The binder, an antibody Fv, covers a loop-rich surface of a Rieske domain-containing protein. Histidines and tryptophans lie across this patch, among small hydrophobic side chains, exposed backbone and a few charged groups.

Target sequence: MEIKKKKDMLEKGKLVVISEKPKVIVYFDGEKYFAFNGICSHAKWPLELGTVDDCTLTCVGHGWGYNITNGECKTNPGRGLKSYMVSDDGENIIIREKDV

Starting Fv: VH: DVQLQESGPSLVKPSQTLSLTCSVTGDSVDSQAWSWIRKFPGNRLEYMGYVDIEGDTYYNPSLKSRISITRDTSKNQYYLDLNSVTTEDTATYYCANDMDDYWGQGTLVTVSA VL: DIVLTQSPATLSVTPGNSVSLSCRASQSVKRNFHWYQQKSHESPRLLIKAASYLVSGIPSRFSGSGSGTDFTLSINSVETEDFGMYFCQQAQPEHLTFGGGTKLEIK

Predicted complex (target, then binder):
Amino acid sequence: MEIKKKKDMLEKGKLVVISEKPKVIVYFDGEKYFAFNGICSHAKWPLELGTVDDCTLTCVGHGWGYNITNGECKTNPGRGLKSYMVSDDGENIIIREKDV
Amino acid sequence: DVQLQESGPSLVKPSQTLSLTCSVTGDSVDSQAWSWIRKFPGNRLEYMGYVDIEGDTYYNPSLKSRISITRDTSKNQYYLDLNSVTTEDTATYYCANDMDDYWGQGTLVTVSA
Amino acid sequence: DIVLTQSPATLSVTPGNSVSLSCRASQSVKRNFHWYQQKSHESPRLLIKAASYLVSGIPSRFSGSGSGTDFTLSINSVETEDFGMYFCQQAQPEHLTFGGGTKLEIK
Repeated sequence: MEIKKKKDMLEKGKLVVISEKPKVIVYFDGEKYFAFNGICSHAKWPLELGTVDDCTLTCVGHGWGYNITNGECKTNPGRGLKSYMVSDDGENIIIREKDV
Repeated sequence: DVQLQESGPSLVKPSQTLSLTCSVTGDSVDSQAWSWIRKFPGNRLEYMGYVDIEGDTYYNPSLKSRISITRDTSKNQYYLDLNSVTTEDTATYYCANDMDDYWGQGTLVTVSA
Repeated sequence: DIVLTQSPATLSVTPGNSVSLSCRASQSVKRNFHWYQQKSHESPRLLIKAASYLVSGIPSRFSGSGSGTDFTLSINSVETEDFGMYFCQQAQPEHLTFGGGTKLEIK
């Protein structure tokens, strides 16, 4: 599965929903784009409502924290988020499933 | 639509275990997180705990030694057990999905000798 | 534990006027913060999630603001159906807590 999105829709410091089925959100830190599942892994809260501090995405539902660089759950190791590969063609980002 | 219904005793004696059932219709009990919340006389709410999608449980630290939340996917129910109750456990108990604002109607449980 | 202090405990208002309800946390909860309404003989319902996001189906006269420790629920032009209890809630991994509530009643 491949998702293509124009970079001008991806503001620095914001969590942006780029697909609903599957739900995928993107975070741009000013240098890199990170893409991951947009649903909290334990209680289905929408992660785009969360906050990102120091590479940690905090879900607003129960305060679970996720490392945006690799999807790992800091709060409950082993309960991380599915993350995606992101490539940049200059005008767009291209989001793909990671190789298994 | 998701619907939640509490059931169980309305009167429990001190030192006994309070056991409540939440019956879920319109969704599978293992598809969301489900919580227990209680409202004391005087309108104070207390979040008791929840069971997540994977079946892991998370409890209010003040109740941790006395509380158990479990679920049964074949019956589509989840449960509250609160051990060693006192009159201070008298409250209206709600089951709820805390994400989508689905709540049961609540059940009053009185702890009295 | 994180303590949420709601003020005032009771707020009397004439319908048509606007009000603000306050909730203060004992330490920062960032935006892990929600508002609930409970009318007489009803179960609670979620009004505002993540401090400022209005839940679908809730009238636009409700709004939320704040982050960190100080949060406000505002109701523009209170209607008679708005009377009841209002609770704030914070959500941290180790413990979710509610405030003591504000009763909104007719003046």

All structures and outcomes here come from computational prediction, and real binding may differ. Residues are numbered sequentially along each chain. Each variant is compared with its parent, the best design up to that point.

## Variant 1: a charge in CDR-L1

Light-chain Lys30Asp scores below the parent. The lysine forms a salt bridge with target Asp53, whereas the aspartate only grazes target Thr51. Exchanging an attractive pair for like charges is the likely cost.

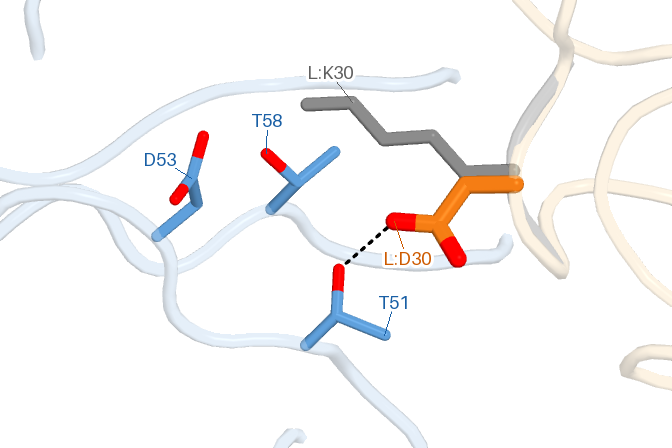
Light-chain Lys30Asp near target Thr51, Asp53 and Thr58, with the old side chain gray, the new one orange and the target blue. Each close-up shows one of several predicted models, with close polar atoms joined by dashes; the text counts only contacts that most of the models share.

## Variant 2: valine in CDR-H3

Heavy-chain Met99Val is predicted to be tolerated, with no gain. Methionine lies against target Lys44 and Trp45, and the shorter valine keeps only the tryptophan. Reaching Lys44 from here seems to matter little. The starting design remains the parent.

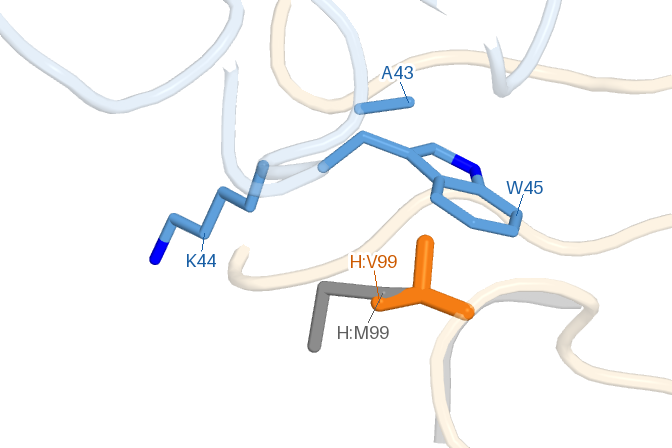
Heavy-chain Met99Val beside target Ala43, Lys44 and Trp45.

## Variant 3: CDR-H2 aspartates and CDR-L2

Heavy-chain Asp52Phe/Asp56Val with light-chain Tyr53Asp ranks far worse. Both heavy-chain aspartates give up salt bridges to target Arg79. Phe52 keeps the contact with target His42 and adds Trp64, while Val56 meets target Trp64 and Asn76. The new light-chain aspartate still touches target Leu49, a poor chemical partner for a carboxylate. Heavy-chain contacts around target residues 42 to 44 also rearrange, and no single substitution can be blamed.

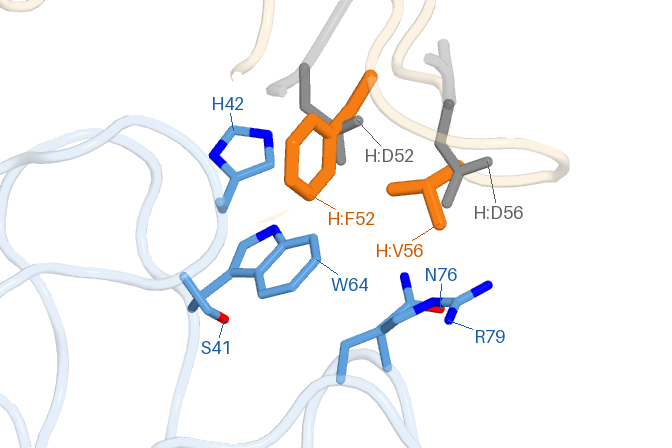
Heavy-chain Asp52Phe/Asp56Val with target His42, Trp64, Asn76 and Arg79.

## Variant 4: CDR-H3 and CDR-L2

Heavy-chain Asp98Val/Met99Ile with light-chain Tyr53Met underperforms in silico. Asp98 hydrogen-bonds to target His62; valine cannot, and makes no lasting contact. Ile99 rests on target Trp45 and His62 but leaves Lys44, and light-chain Met53 stays on target Leu49. The missing hydrogen bond is a plausible cause, although other heavy-chain contacts with target Lys44 and Trp64 disappear too.

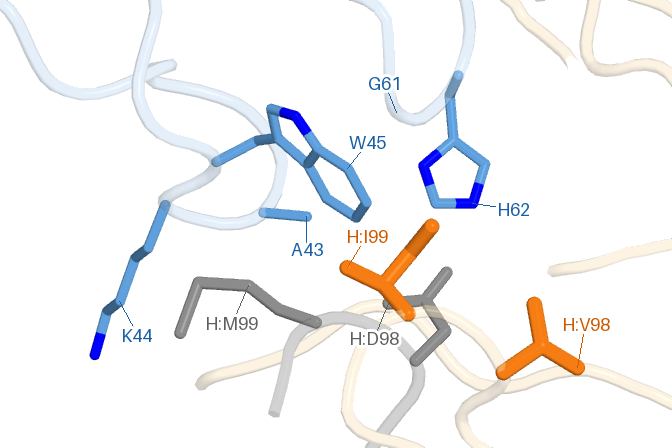
Heavy-chain Asp98Val/Met99Ile near target Lys44, Trp45 and His62.

## Variant 5: proline in CDR-H3

Heavy-chain Met99Pro is computed to be favorable and becomes the parent. Proline covers target Lys44 and Trp45 just as methionine does, but neighboring heavy-chain Asp98 now also leans on Trp45. A backbone hydrogen bond from heavy-chain Ser31 to Lys44 is lost. Proline restricts the backbone, so it may hold this short loop in a shape that presents Asp98 well.

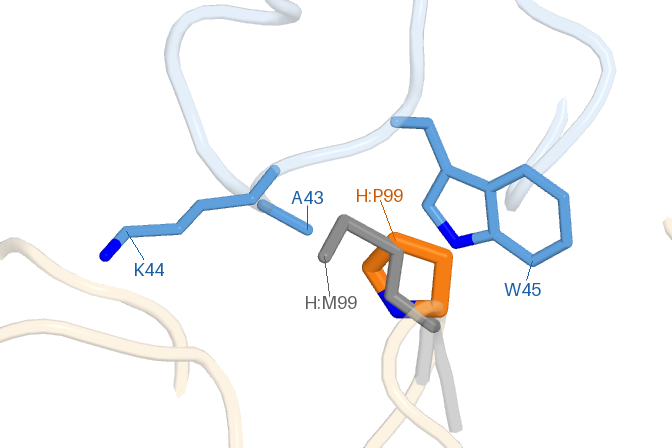
Heavy-chain Met99Pro against target Ala43, Lys44 and Trp45.

## Variant 6: a charge in CDR-H2

Heavy-chain Glu54Lys scores level with the parent and is not kept. Both side chains lie against target Arg79, but the glutamate makes no salt bridge to it, which may be why reversing the charge matters so little.

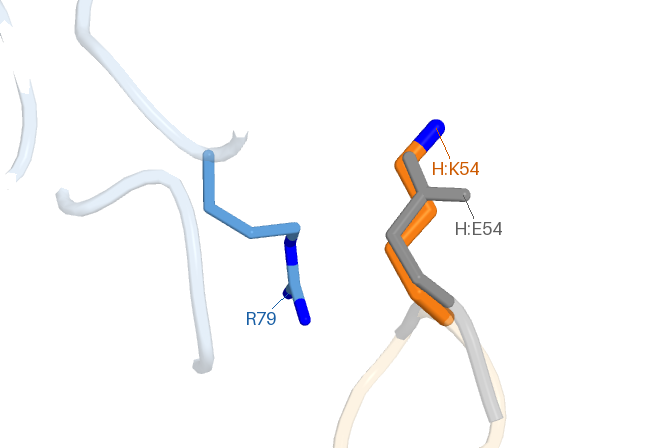
Heavy-chain Glu54Lys next to target Arg79.

## Variant 7: serine in CDR-H3

Heavy-chain Pro99Ser is predicted to be damaging. Serine still touches target Lys44 and Trp45, but heavy-chain Asp98 loses both the packing and the hydrogen bond it has with Trp45 in the parent. Light-chain Arg31 also releases the backbone of target Gly50. This fits the idea that proline helps by positioning its neighbor.

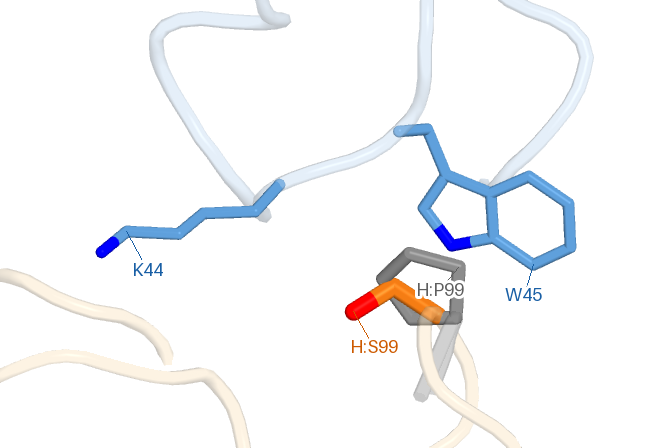
Heavy-chain Pro99Ser beside target Lys44 and Trp45.

## Variant 8: a hydroxyl in CDR-H2

With heavy-chain Tyr58Phe, the ranking is essentially unchanged. Tyrosine sits against target Trp64 and hydrogen-bonds to Asn76, while phenylalanine merely brushes Asn76. These contacts apparently contribute little, and the parent keeps its tyrosine.

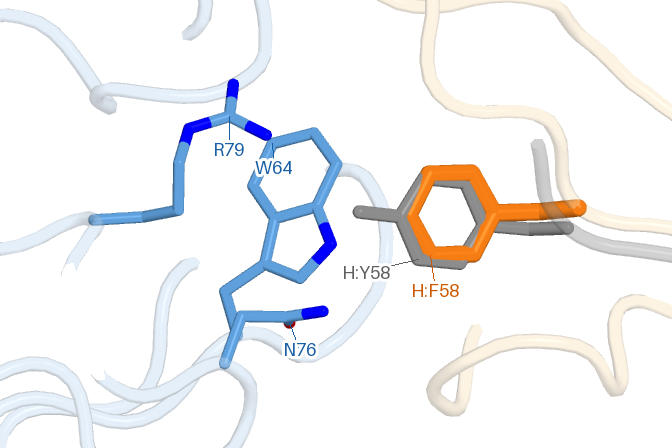
Heavy-chain Tyr58Phe near target Trp64, Asn76 and Arg79.

## Variant 9: tyrosines in CDR-H2 and CDR-L3

Heavy-chain Asp52Tyr with light-chain Gln92Tyr outperforms the parent in silico, and both are carried forward. Tyr52 trades the salt bridge to target Arg79 for ring contact with target Trp64, while staying on His42. Light-chain Gln92 hardly reaches target His62, but its replacement settles on target Thr58.

New hydrogen bonds join light-chain Lys30 to target Thr58 and the light-chain Ala91 backbone to that of target Gly63, while heavy-chain Ile53 slips off target His42. Either tyrosine could be responsible for the gain. Phe52 makes similar contacts in variant 3, which suggests that the loss there involves its companion substitutions.

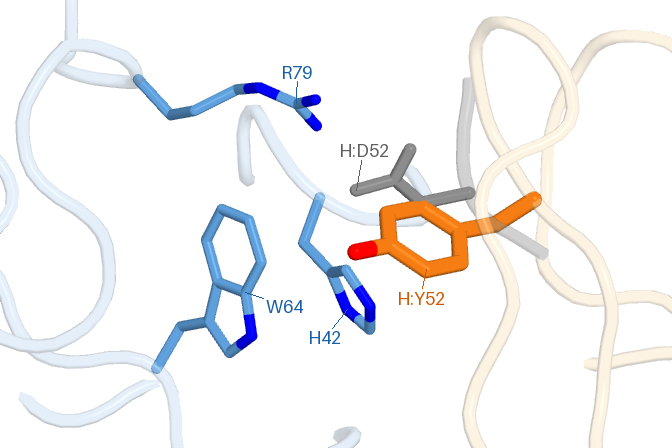
Heavy-chain Asp52Tyr with target His42, Trp64 and Arg79.

## Variant 10: position 53 in both chains

Heavy-chain Ile53Phe with light-chain Tyr53Thr ranks about the same as the new parent. Isoleucine only skims the target, whereas phenylalanine fits against target His42, Trp64 and Arg79. Threonine retains the contact with target Leu49, but the backbone bond from light-chain Ala91 to target Gly63 goes. Gains and losses may cancel, and neither substitution is adopted.

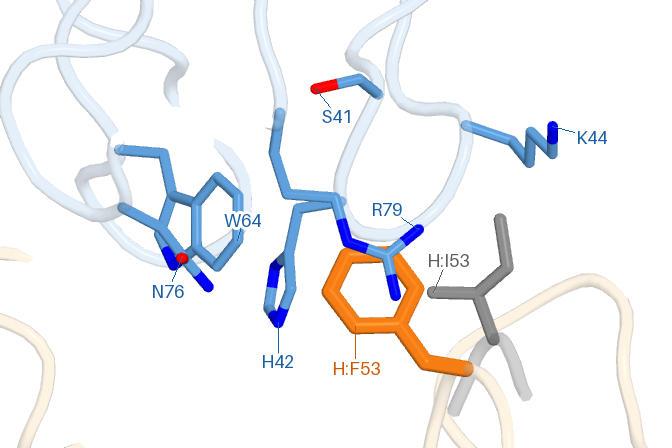
Heavy-chain Ile53Phe among target Ser41, His42, Trp64 and Arg79.

## Variant 11: the same pair with a CDR-H1 proline

Heavy-chain Ser28Pro/Ile53Phe with light-chain Tyr53Thr is computed to be neutral. Neither serine nor proline at position 28 engages the target consistently. The rest closely repeats variant 10, with Phe53 also reaching target Ser41, so the proline appears to add nothing.

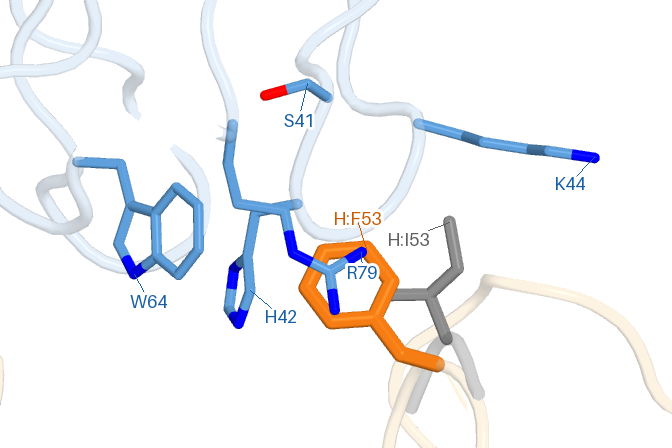
Heavy-chain Ile53Phe near target Ser41, His42, Trp64 and Arg79.

## Variant 12: CDR-H2 tyrosines and CDR-L1

Heavy-chain Tyr50Ala/Tyr52Asn with light-chain Asn32Arg scores far below the parent. The complex cannot be placed reliably, so only the old contacts can be described. Tyr50 hydrogen-bonds to target His42 and lies against both His42 and His62, while Tyr52 covers target His42 and Trp64. Light-chain Asn32 bonds to the backbone of target Cys59 and touches Val60. Removing both rings while putting a long, charged side chain in the asparagine's place probably disrupts the fit of both chains.

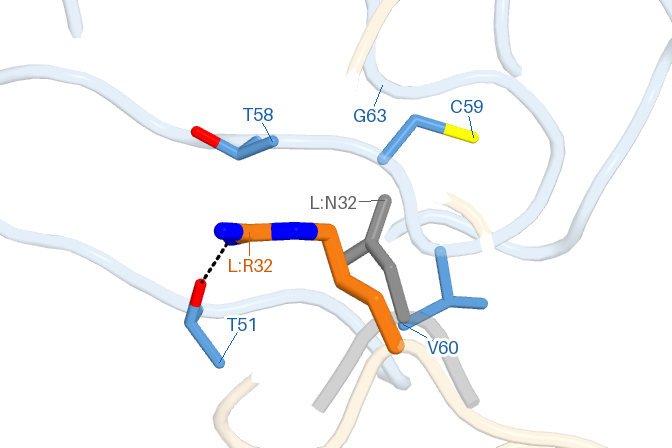
Light-chain Asn32Arg near target Thr58, Cys59 and Val60.

## Variant 13: CDR-H2 and CDR-H3

Heavy-chain Tyr50Trp/Asp98Gly/Pro99Thr is predicted to be severely damaging. Tryptophan keeps contact with target His42 and His62 and adds Trp64, but loses the hydrogen bond to His42. Gly98 bonds to target Trp45 through its backbone and abandons His62. Thr99 preserves proline's contacts without its rigidity. New contacts from CDR-H1 do not compensate, and light-chain Lys30 lets go of target Thr58. Lost bonds to the histidines and a looser CDR-H3 are both reasonable explanations.

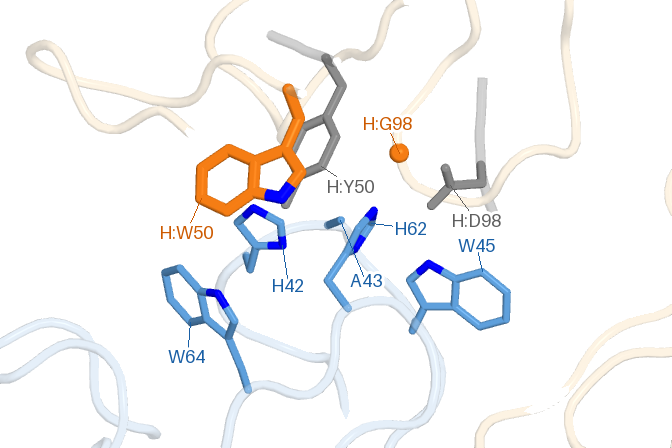
Heavy-chain Tyr50Trp/Asp98Gly with target His42, Trp45, His62 and Trp64.

## Variant 14: CDR-H1 and CDR-H2

Heavy-chain Ser31Gly/Ile53Phe/Asp56Gln is predicted to be advantageous and becomes the parent. Ser31 has no persistent contact, and glycine just approaches target His42, Ala43 and Lys44. Phe53 again nestles against target His42, Trp64 and Arg79. Gln56 surrenders the salt bridge to Arg79 and forms nothing steady in its place.

The phenylalanine supplies the obvious new packing, yet it brings no net gain in variants 10 and 11. It may need these companions, or the tyrosine retained at light-chain 53, so the credit stays with the whole set.

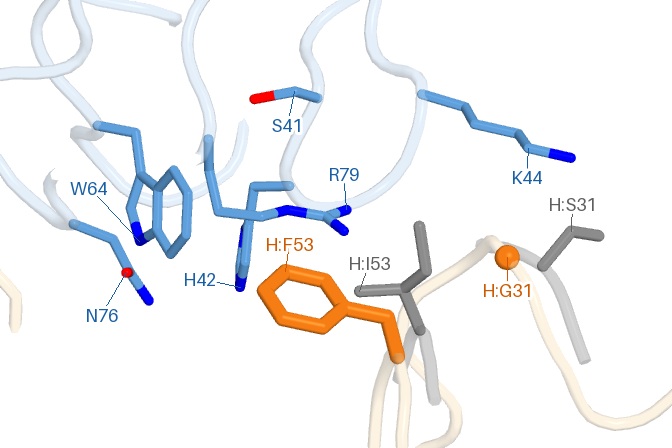
Heavy-chain Ser31Gly/Ile53Phe near target His42, Lys44, Trp64 and Arg79.

## Variant 15: CDR-H1 and CDR-H3

Heavy-chain Gly31Leu/Asp98Tyr/Pro99Ala underperforms by a wide margin in silico, and its binding mode is uncertain. It removes the aspartate that bonds to target Trp45 and His62, along with the proline beside it. Leucine also adds bulk where glycine lies close to the target. Crowding and lost loop geometry could both contribute.

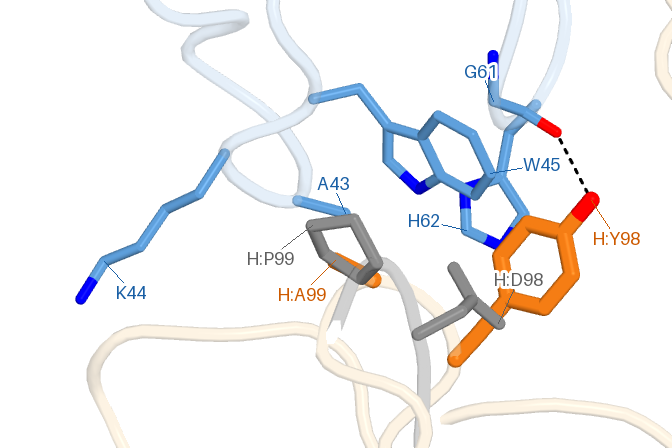
Heavy-chain Asp98Tyr/Pro99Ala beside target Lys44, Trp45 and His62.

## Variant 16: methionine in CDR-L1

Light-chain His34Met is predicted to be tolerated but offers no advantage, so histidine stays. Methionine keeps the packing against target Trp45 and Val60 and drops the hydrogen bond to the Val60 backbone. Filling this space seems to matter more than making that bond.

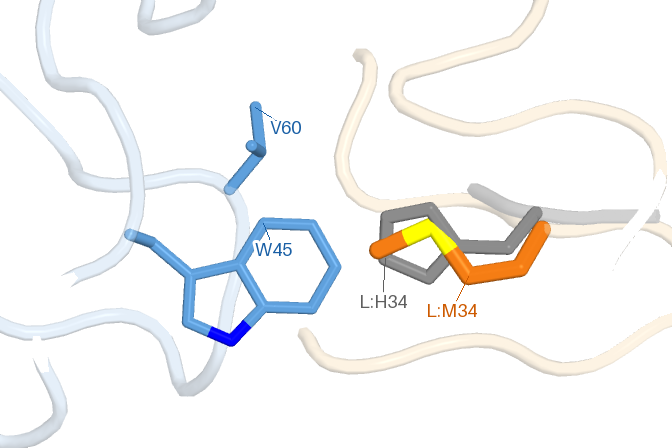
Light-chain His34Met against target Trp45 and Val60.

## Variant 17: CDR-H2, CDR-H3 and CDR-L1

Heavy-chain Tyr52Arg/Asp98Asn with light-chain Asn32Gln ranks much worse, with no dependable placement on the target. Arginine replaces the ring on target His42 and may bring positive charge near target Arg79. Asn98 removes the charge from the partner of target Trp45 and His62, and Gln32 lengthens the side chain that bonds to the target Cys59 backbone. The latter two substitutions look conservative, but their effects cannot be separated from the arginine's.

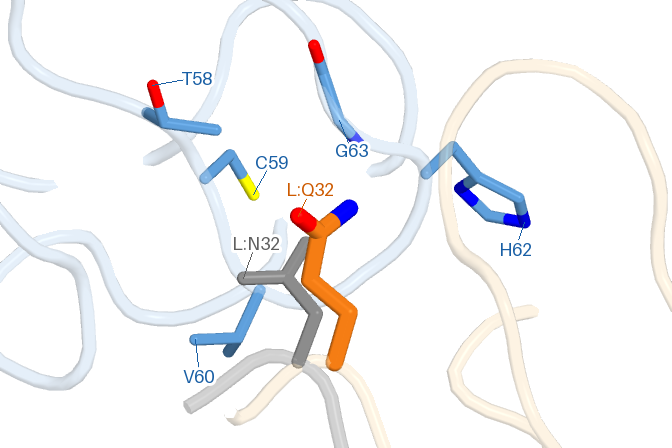
Light-chain Asn32Gln near target Thr58, Cys59 and Val60.

## The resulting design

The best design is variant 14, which carries heavy-chain Ser31Gly/Asp52Tyr/Ile53Phe/Asp56Gln/Met99Pro and light-chain Gln92Tyr. It ranks far better than the start, and its interface is predicted with confidence.

Final Fv: VH: DVQLQESGPSLVKPSQTLSLTCSVTGDSVDGQAWSWIRKFPGNRLEYMGYVYFEGQTYYNPSLKSRISITRDTSKNQYYLDLNSVTTEDTATYYCANDPDDYWGQGTLVTVSA VL: DIVLTQSPATLSVTPGNSVSLSCRASQSVKRNFHWYQQKSHESPRLLIKAASYLVSGIPSRFSGSGSGTDFTLSINSVETEDFGMYFCQQAYPEHLTFGGGTKLEIK

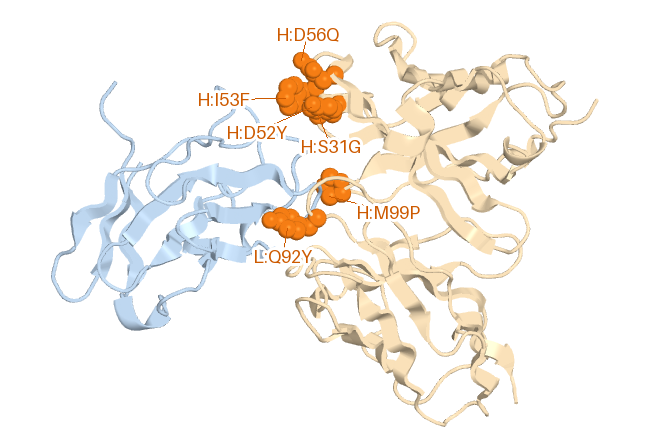
The whole final complex, with the target pale blue, the binder pale orange and side chains that differ from the start as orange spheres.

## What this target wants

The predictions favor aromatic rings around target His42: heavy-chain Tyr50, which also hydrogen-bonds to it, Tyr52, and Phe53, which extends to target Trp64 and Arg79. Salt bridges to Arg79 appear dispensable in that setting. At target Trp45 and His62, they favor the hydrogen bonds of heavy-chain Asp98, with a rigid Pro99 beside it.

On the light chain, the favored arrangement has positive Lys30 facing target Asp53, compact Asn32 on the target Cys59 backbone, and Tyr92 on target Thr58. Histidine or methionine at light-chain 34 serves against target Trp45 and Val60. Light-chain Lys49, Ala50 and Tyr53 cover target Leu49, and Leu96 meets target His62.

The predictions argue against an acid at light-chain 30 or serine at heavy-chain 99. Every variant that replaces heavy-chain Tyr50, heavy-chain Asp98 or light-chain Asn32 also ranks worse, though always alongside other substitutions, so these are best preserved even while their individual contributions remain uncertain.